Engineer: The target is a DUF4434 domain-containing protein from Chromatiaceae.

Target sequence: MVACQSNSSSHGKTVFYQPLNQDRTVSQVQWQQLFEAAANHGYRSLVVQWTRYDNVDFMAQDAQLKKVLQAAEQFNFTIWLGLNSDASYFSQMQQPEDERRRYFKLQLAHNLLQLNRLKKQMLVPAANFAGWYLPVELNDTDFSTQAQISWLAAELRLFKSSVKEAVAVSAFSNGQLSDNEYLGALQQISDTGFHIWLQDDAGVGFKSPARRQALLAQLPCRFAVISEHFRQLTTHELAFQARAASNEEIALAQRAIKGCHAQIVFSLRYLPFAEGVLVYK

Starting binder sequence: MRKKVSFKKFLRKAIQQLEDVYDEYLENKGEENAKSNFLDSLDALTVVILATAAYNIDKFDFDDDD

Folding the sequences together gives this model.
Amino acid sequence: MVACQSNSSSHGKTVFYQPLNQDRTVSQVQWQQLFEAAANHGYRSLVVQWTRYDNVDFMAQDAQLKKVLQAAEQFNFTIWLGLNSDASYFSQMQQPEDERRRYFKLQLAHNLLQLNRLKKQMLVPAANFAGWYLPVELNDTDFSTQAQISWLAAELRLFKSSVKEAVAVSAFSNGQLSDNEYLGALQQISDTGFHIWLQDDAGVGFKSPARRQALLAQLPCRFAVISEHFRQLTTHELAFQARAASNEEIALAQRAIKGCHAQIVFSLRYLPFAEGVLVYK
Amino acid sequence: MRKKVSFKKFLRKAIQQLEDVYDEYLENKGEENAKSNFLDSLDALTVVILATAAYNIDKFDFDDDD
Repeated sequence: MVACQSNSSSHGKTVFYQPLNQDRTVSQVQWQQLFEAAANHGYRSLVVQWTRYDNVDFMAQDAQLKKVLQAAEQFNFTIWLGLNSDASYFSQMQQPEDERRRYFKLQLAHNLLQLNRLKKQMLVPAANFAGWYLPVELNDTDFSTQAQISWLAAELRLFKSSVKEAVAVSAFSNGQLSDNEYLGALQQISDTGFHIWLQDDAGVGFKSPARRQALLAQLPCRFAVISEHFRQLTTHELAFQARAASNEEIALAQRAIKGCHAQIVFSLRYLPFAEGVLVYK
Repeated sequence: MRKKVSFKKFLRKAIQQLEDVYDEYLENKGEENAKSNFLDSLDALTVVILATAAYNIDKFDFDDDD
């Protein structure tokens, strides 16, 4: 018998917050109101997508993320802290194999450095801390061969060996691999000890709805699914712009996600109660 | 033609970063975890320095005097 009635408390929903410079004008009171509303809608866990993006340190700039973390703590959210993200990530991953492998290792190194910095700041109480989030986006264009997938797993295993706490990373499929090949790759990455969060692709639409549904139907229950609550308005060659998904669009996308998966909403910016406070990108 | 990266500037930056880690240790040396934090910072920084050098290995300009 599992003595885990307290495990049912994991029913709380999880939401990403993507820090943007434009959010620096959001007041402490507005953050408190946002997290109160989120808690009233059943959210209990926050993923801060990154604490550092290029040369911007969101933990230092007039305490922008400190306001966010204080408000989330006030409403008893658990916290995943995102590490370091680079604006050039996707363009750098299009470079020749040797160059992009060196680039990816450099990104892992910067993320480990950021992790070490954040540990010393201790801004999230241990009782509220869920783990680290590695803000890269793993995909089957960048890692499409068994040799590339094995290389990635080795690098992630090395990263994980330096970290005692949980570490999560997101992934998506753009259809380069068959579903069976892609799920095998996810298993190899999961075996490194990383938590893998699969993007549902409803917001970006790399795959047709039928192909998206087929992949999600086969996804093992232990993988969490990132539910994209946005719809991209621009082609992938242009600067990203998106709108919030309608309730009808969300309901339709949810039909493809089995009930056994933990779900993580991307993102707070696209939720109705954030309207007028967090502006779309 | 690929854009060159100054090795001299890379070296100066690496030295400054190492000095910053030492200065942070000095600022905090009375704290319980000061030495372990110093070693963790040094380990992480060393990995960044090596990864940066590897990333730029084919781009370095070793003749840069400025």

Analyst: All structures and effects on binding described here come from a structure prediction model, not from laboratory measurements.

Engineer: What does D43H do in the binder's second helix?

Analyst: Predicted binding is stronger, and this becomes the working design. D43 has no consistent partner, whereas histidine hydrogen-bonds to target S162, which may explain the gain. Elsewhere, binder I57 settles against target R102, while binder N37 loses contact with target K120.

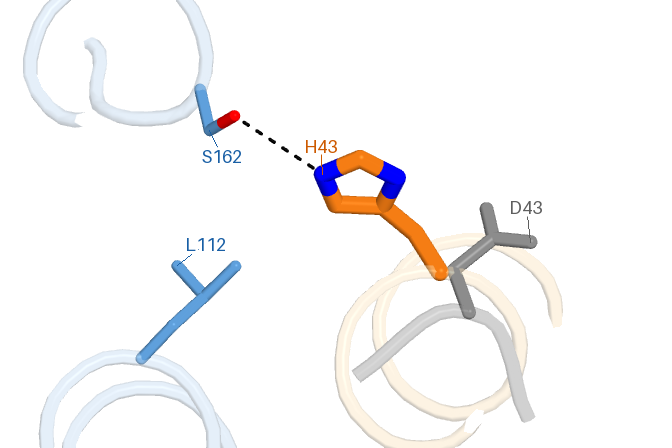
D43H beside target L112 and S162, with the old side chain in gray, the new one in orange and target residues in blue. Each close-up shows one of several predicted models, with close polar atoms joined by dashes; the description keeps to bonds found in a majority of the models.

Engineer: How about A51L, further along that helix?

Analyst: It is predicted to bind far more weakly, so A51 stays. Alanine rests against target L106, but with leucine the model cannot place the binder reliably. I infer that the space suits a methyl group and little more.

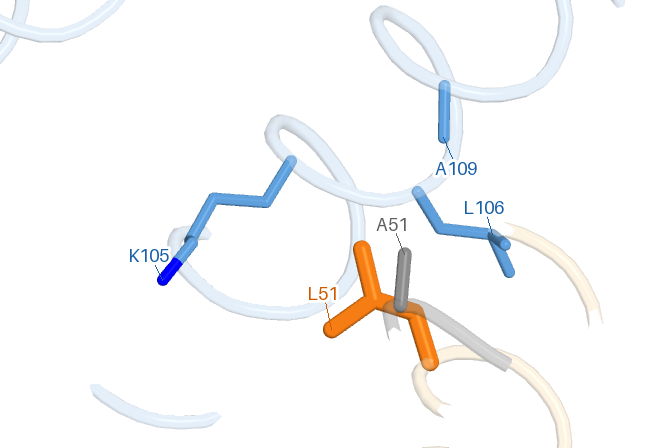
A51L with target K105, L106 and A109.

Engineer: What happens with S41L, also in the second helix?

Analyst: Predicted binding is about the same, and the working design keeps serine. Leucine trades serine's hydrogen bonds to target N116 and K120 for packing against N116 and R117. The bond between binder H43 and target S162 also disappears. The new packing may roughly offset these losses.

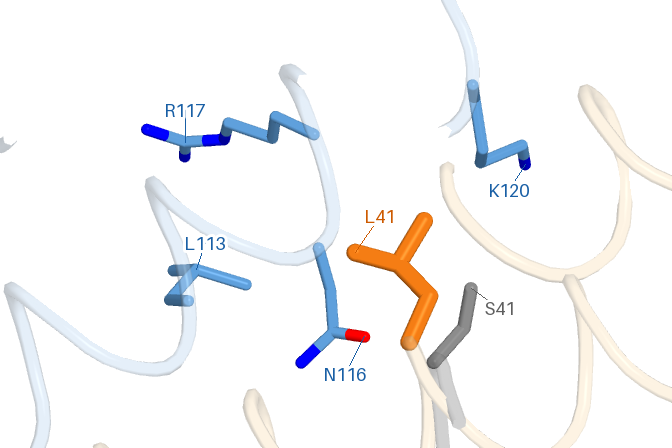
S41L with target L113, N116, R117 and K120.

Engineer: And A51F?

Analyst: The predicted effect is strongly negative, so it is not kept. Alanine's fit against target L106 gives way to a complex too uncertain to interpret. Phenylalanine and leucine are both hydrophobic and much larger than alanine, which suggests that bulk is the problem.

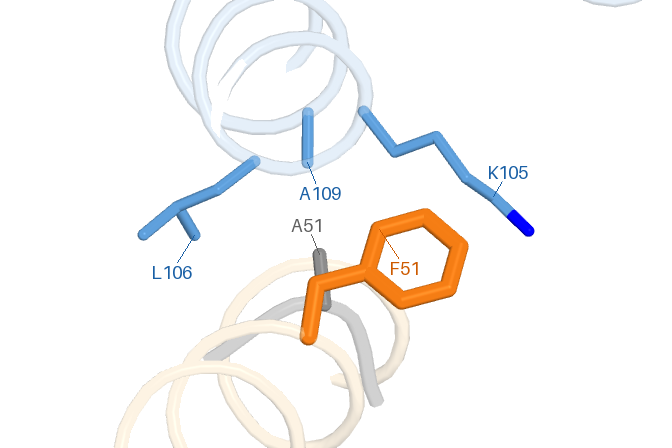
A51F with target K105, L106 and A109.

Engineer: What does A54I do, toward the end of the second helix?

Analyst: This design is less likely to bind, by the model, and is set aside. Isoleucine retains alanine's backbone hydrogen bond to target R102 and also presses against that arginine, as does binder Y55. However, binder D58 loses its salt bridge to R102. The added packing may be poor compensation for that charge pair.

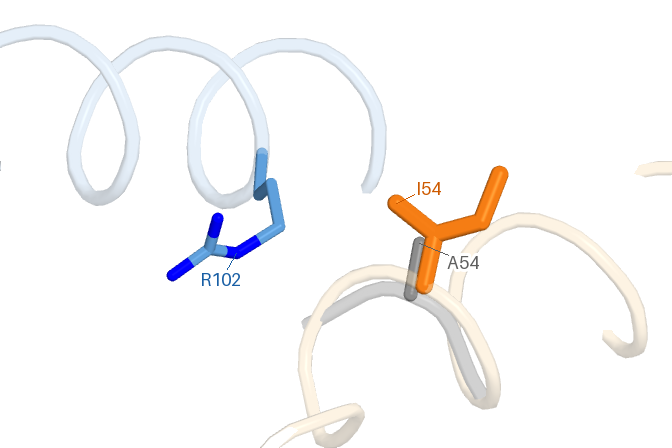
A54I with target R102.

Engineer: How does I57T fare, at the end of that helix?

Analyst: Predicted binding is much weaker, so I57 remains. Isoleucine lies against target R102, and with threonine there is no dependable binding arrangement to inspect. A smaller, more polar side chain might weaken that packing or unsettle the end of the helix.

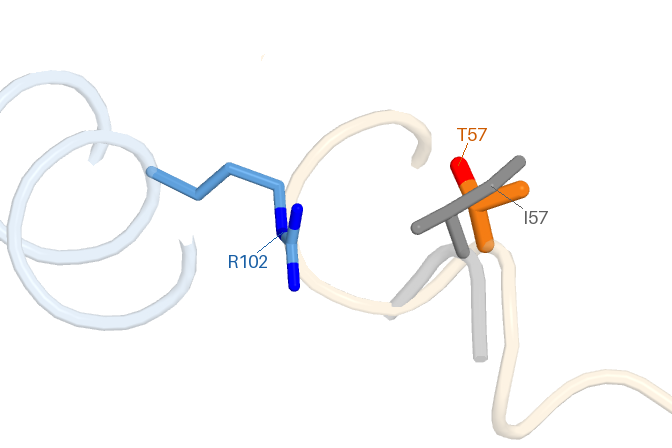
I57T with target R102.

Engineer: What about A54E?

Analyst: It is predicted to bind far more tightly, and E54 joins H43 in the working design. In place of alanine's backbone hydrogen bond to target R102, glutamate forms a salt bridge with target K105. Binder Y55 also takes over from I57 in leaning against R102. A negative charge probably suits this basic patch in a way that neither alanine nor isoleucine can.

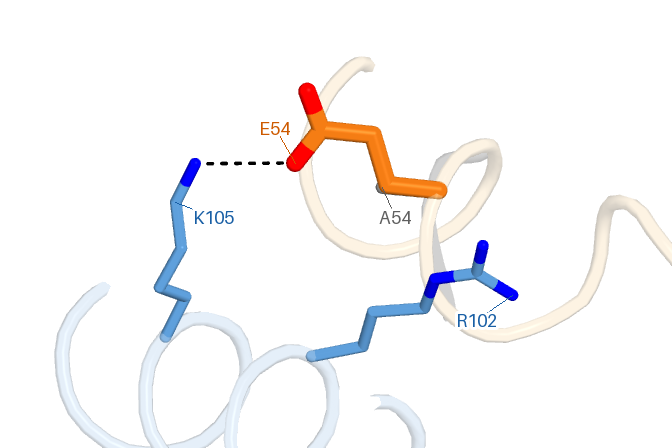
A54E with target R102 and K105.

Engineer: What comes of S36E, early in the second helix?

Analyst: The predicted effect is about neutral, and S36 stays. Serine has no lasting contact with the target, and glutamate only grazes target K164. Opposite charges seem to add little when they meet so loosely.

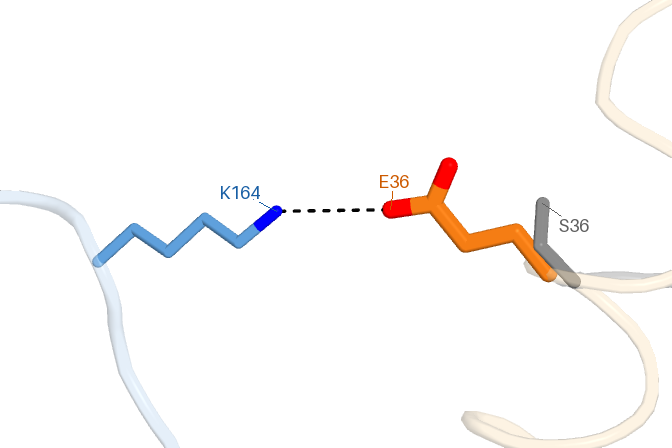
S36E with target K164.

Engineer: And E24L, in the binder's first helix?

Analyst: Predicted binding is weaker, so the working design retains E24. Glutamate both lies alongside target K120 and forms a salt bridge with it. Leucine preserves the packing but cannot pair with the charge, suggesting that the salt bridge is the valuable part.

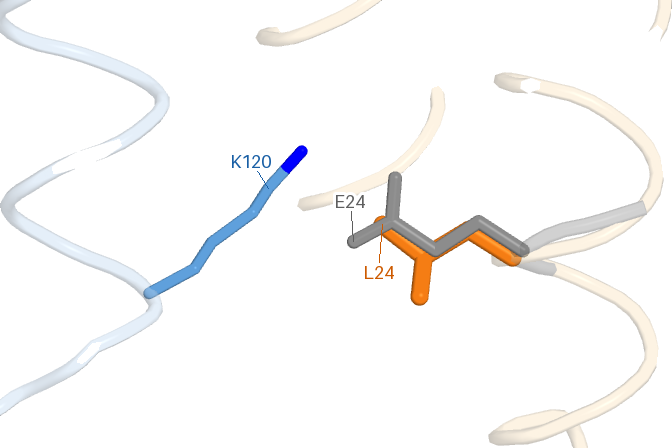
E24L with target K120.

Engineer: What does L50I do in the second helix?

Analyst: The design is about as likely to bind as before, by the model, and L50 stays. Neither side chain engages the target consistently, so exchanging these similar hydrophobic residues plausibly leaves the interface alone.

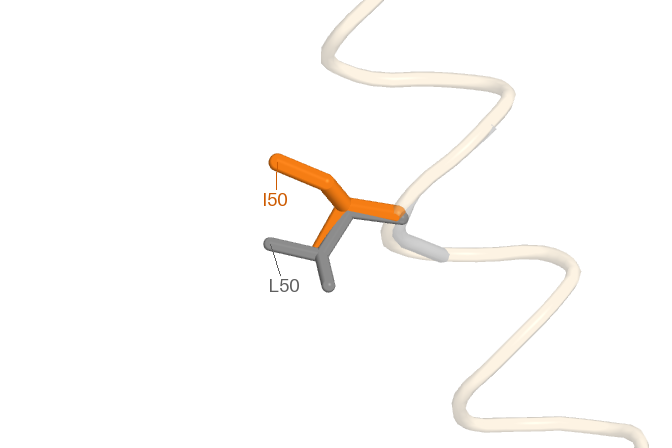
L50I, with no target residue near enough to be drawn.

Engineer: How about V48L, in the same helix?

Analyst: Predicted binding is essentially unchanged, so valine remains. It nestles against target A109, H110 and L113, while leucine keeps A109 and H110 but loses L113. A salt bridge also appears between binder D40 and target K119. This spot seems to tolerate a slightly larger hydrophobic residue without rewarding it.

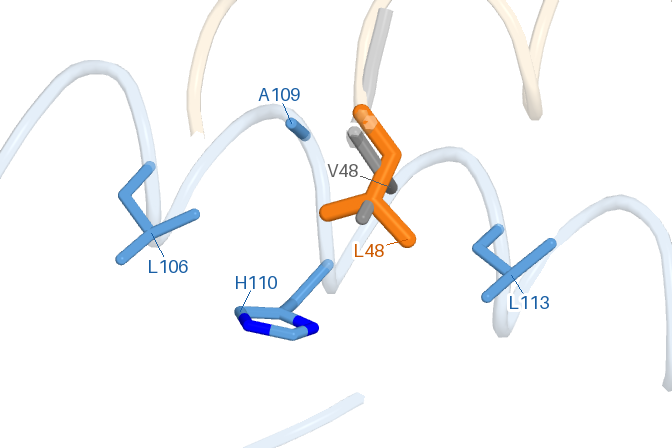
V48L with target L106, A109, H110 and L113.

Engineer: What happens with E54Y?

Analyst: The model makes this design far less likely to bind, and E54 is retained. Tyrosine gives up the salt bridge to target K105 and makes a backbone hydrogen bond to R102, as alanine and isoleucine do. Binder E24 also loses its packing against target K120. Taken together, the variants at position 54 point to charge mattering more than bulk.

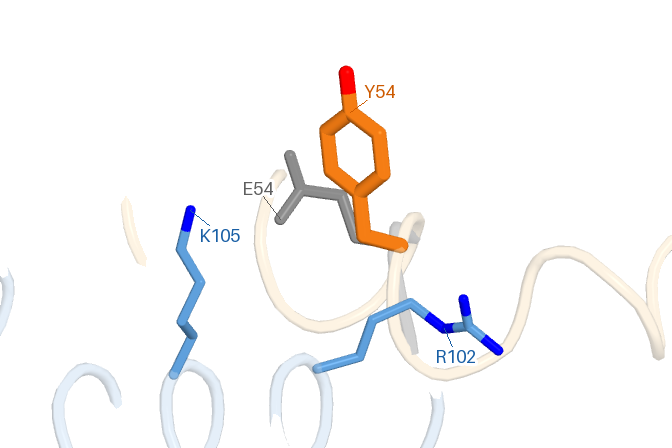
E54Y with target R102 and K105.

Engineer: And S41Y?

Analyst: It is predicted to bind about as tightly as the working design, which keeps S41. Tyrosine replaces the hydrogen bonds to target N116 and K120 with packing across L113, N116, R117 and K120. Binder D40 gains a salt bridge to target K119 and binder E54 a backbone hydrogen bond to target R102, while binder E24 loses its packing against K120. The contacts do not explain why this broader footprint brings no gain.

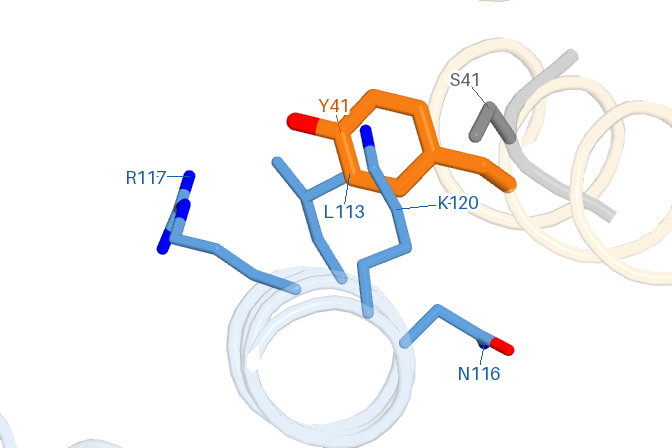
S41Y with target L113, N116, R117 and K120.

Engineer: What does K59Y do, in the loop after the second helix?

Analyst: The predicted effect is positive, and the replacement enters the working design. Lysine has no regular partner on the target, whereas tyrosine hydrogen-bonds to target E99. That bond may help secure the loop at this end of the interface.

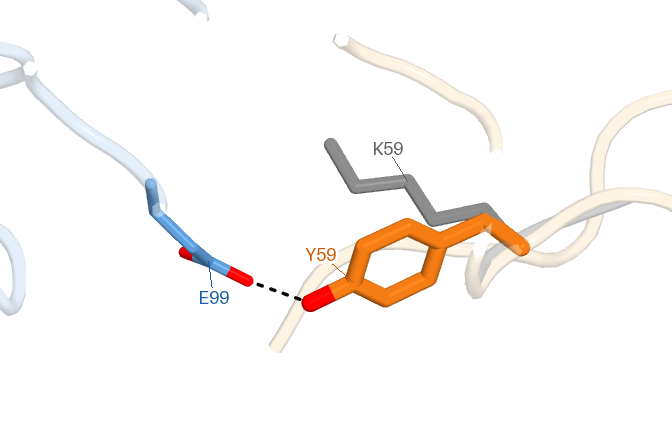
K59Y with target E99.

Engineer: Which design is best overall?

Analyst: The one carrying D43H+A54E+K59Y. It is predicted to bind far more tightly than the start, and the model is confident in its interface.

Final binder sequence: MRKKVSFKKFLRKAIQQLEDVYDEYLENKGEENAKSNFLDSLHALTVVILATAEYNIDYFDFDDDD

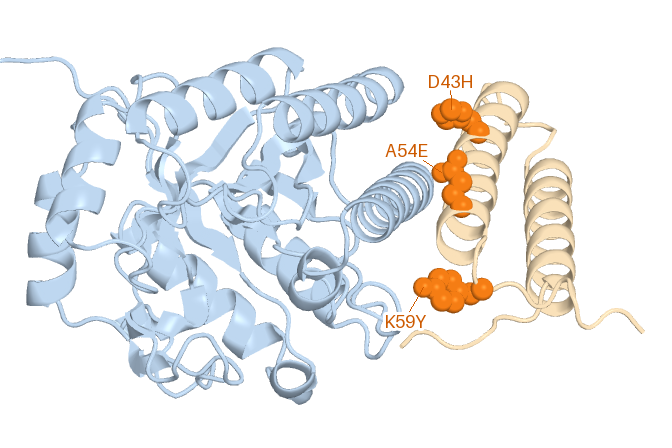
The whole final complex, with the target in pale blue, the binder in pale orange and the side chains of D43H+A54E+K59Y as orange spheres.

Engineer: So what does this target want from a binder?

Analyst: The predictions favor a helix with a compact hydrophobic face laid against the target's helical surface. Binder A44, V47, V48 and A51 cover target L106, A109, H110, L112 and L113. Beside them, binder Y55 rests against target R102, Y103 and L106 and hydrogen-bonds to Q92. Position 51 appears to need a small side chain, while 48 accepts valine or leucine. The case for A44, V47 and Y55 rests on their contacts alone.

Around that face, the predictions favor acidic residues paired with the target's basic ones: binder E54 with K105, E24 with K120 and, on less direct evidence, D58 with R102. They also favor hydrogen-bonding side chains at the edges, with binder H43 reaching target S162 and Y59 reaching target E99. Position 41 accepts serine, leucine or tyrosine, and the replacements at 36 and 50 make little difference.

By the model, the things to avoid are bulk at 51, uncharged residues in place of glutamate at 24 or 54, and threonine in place of isoleucine at 57.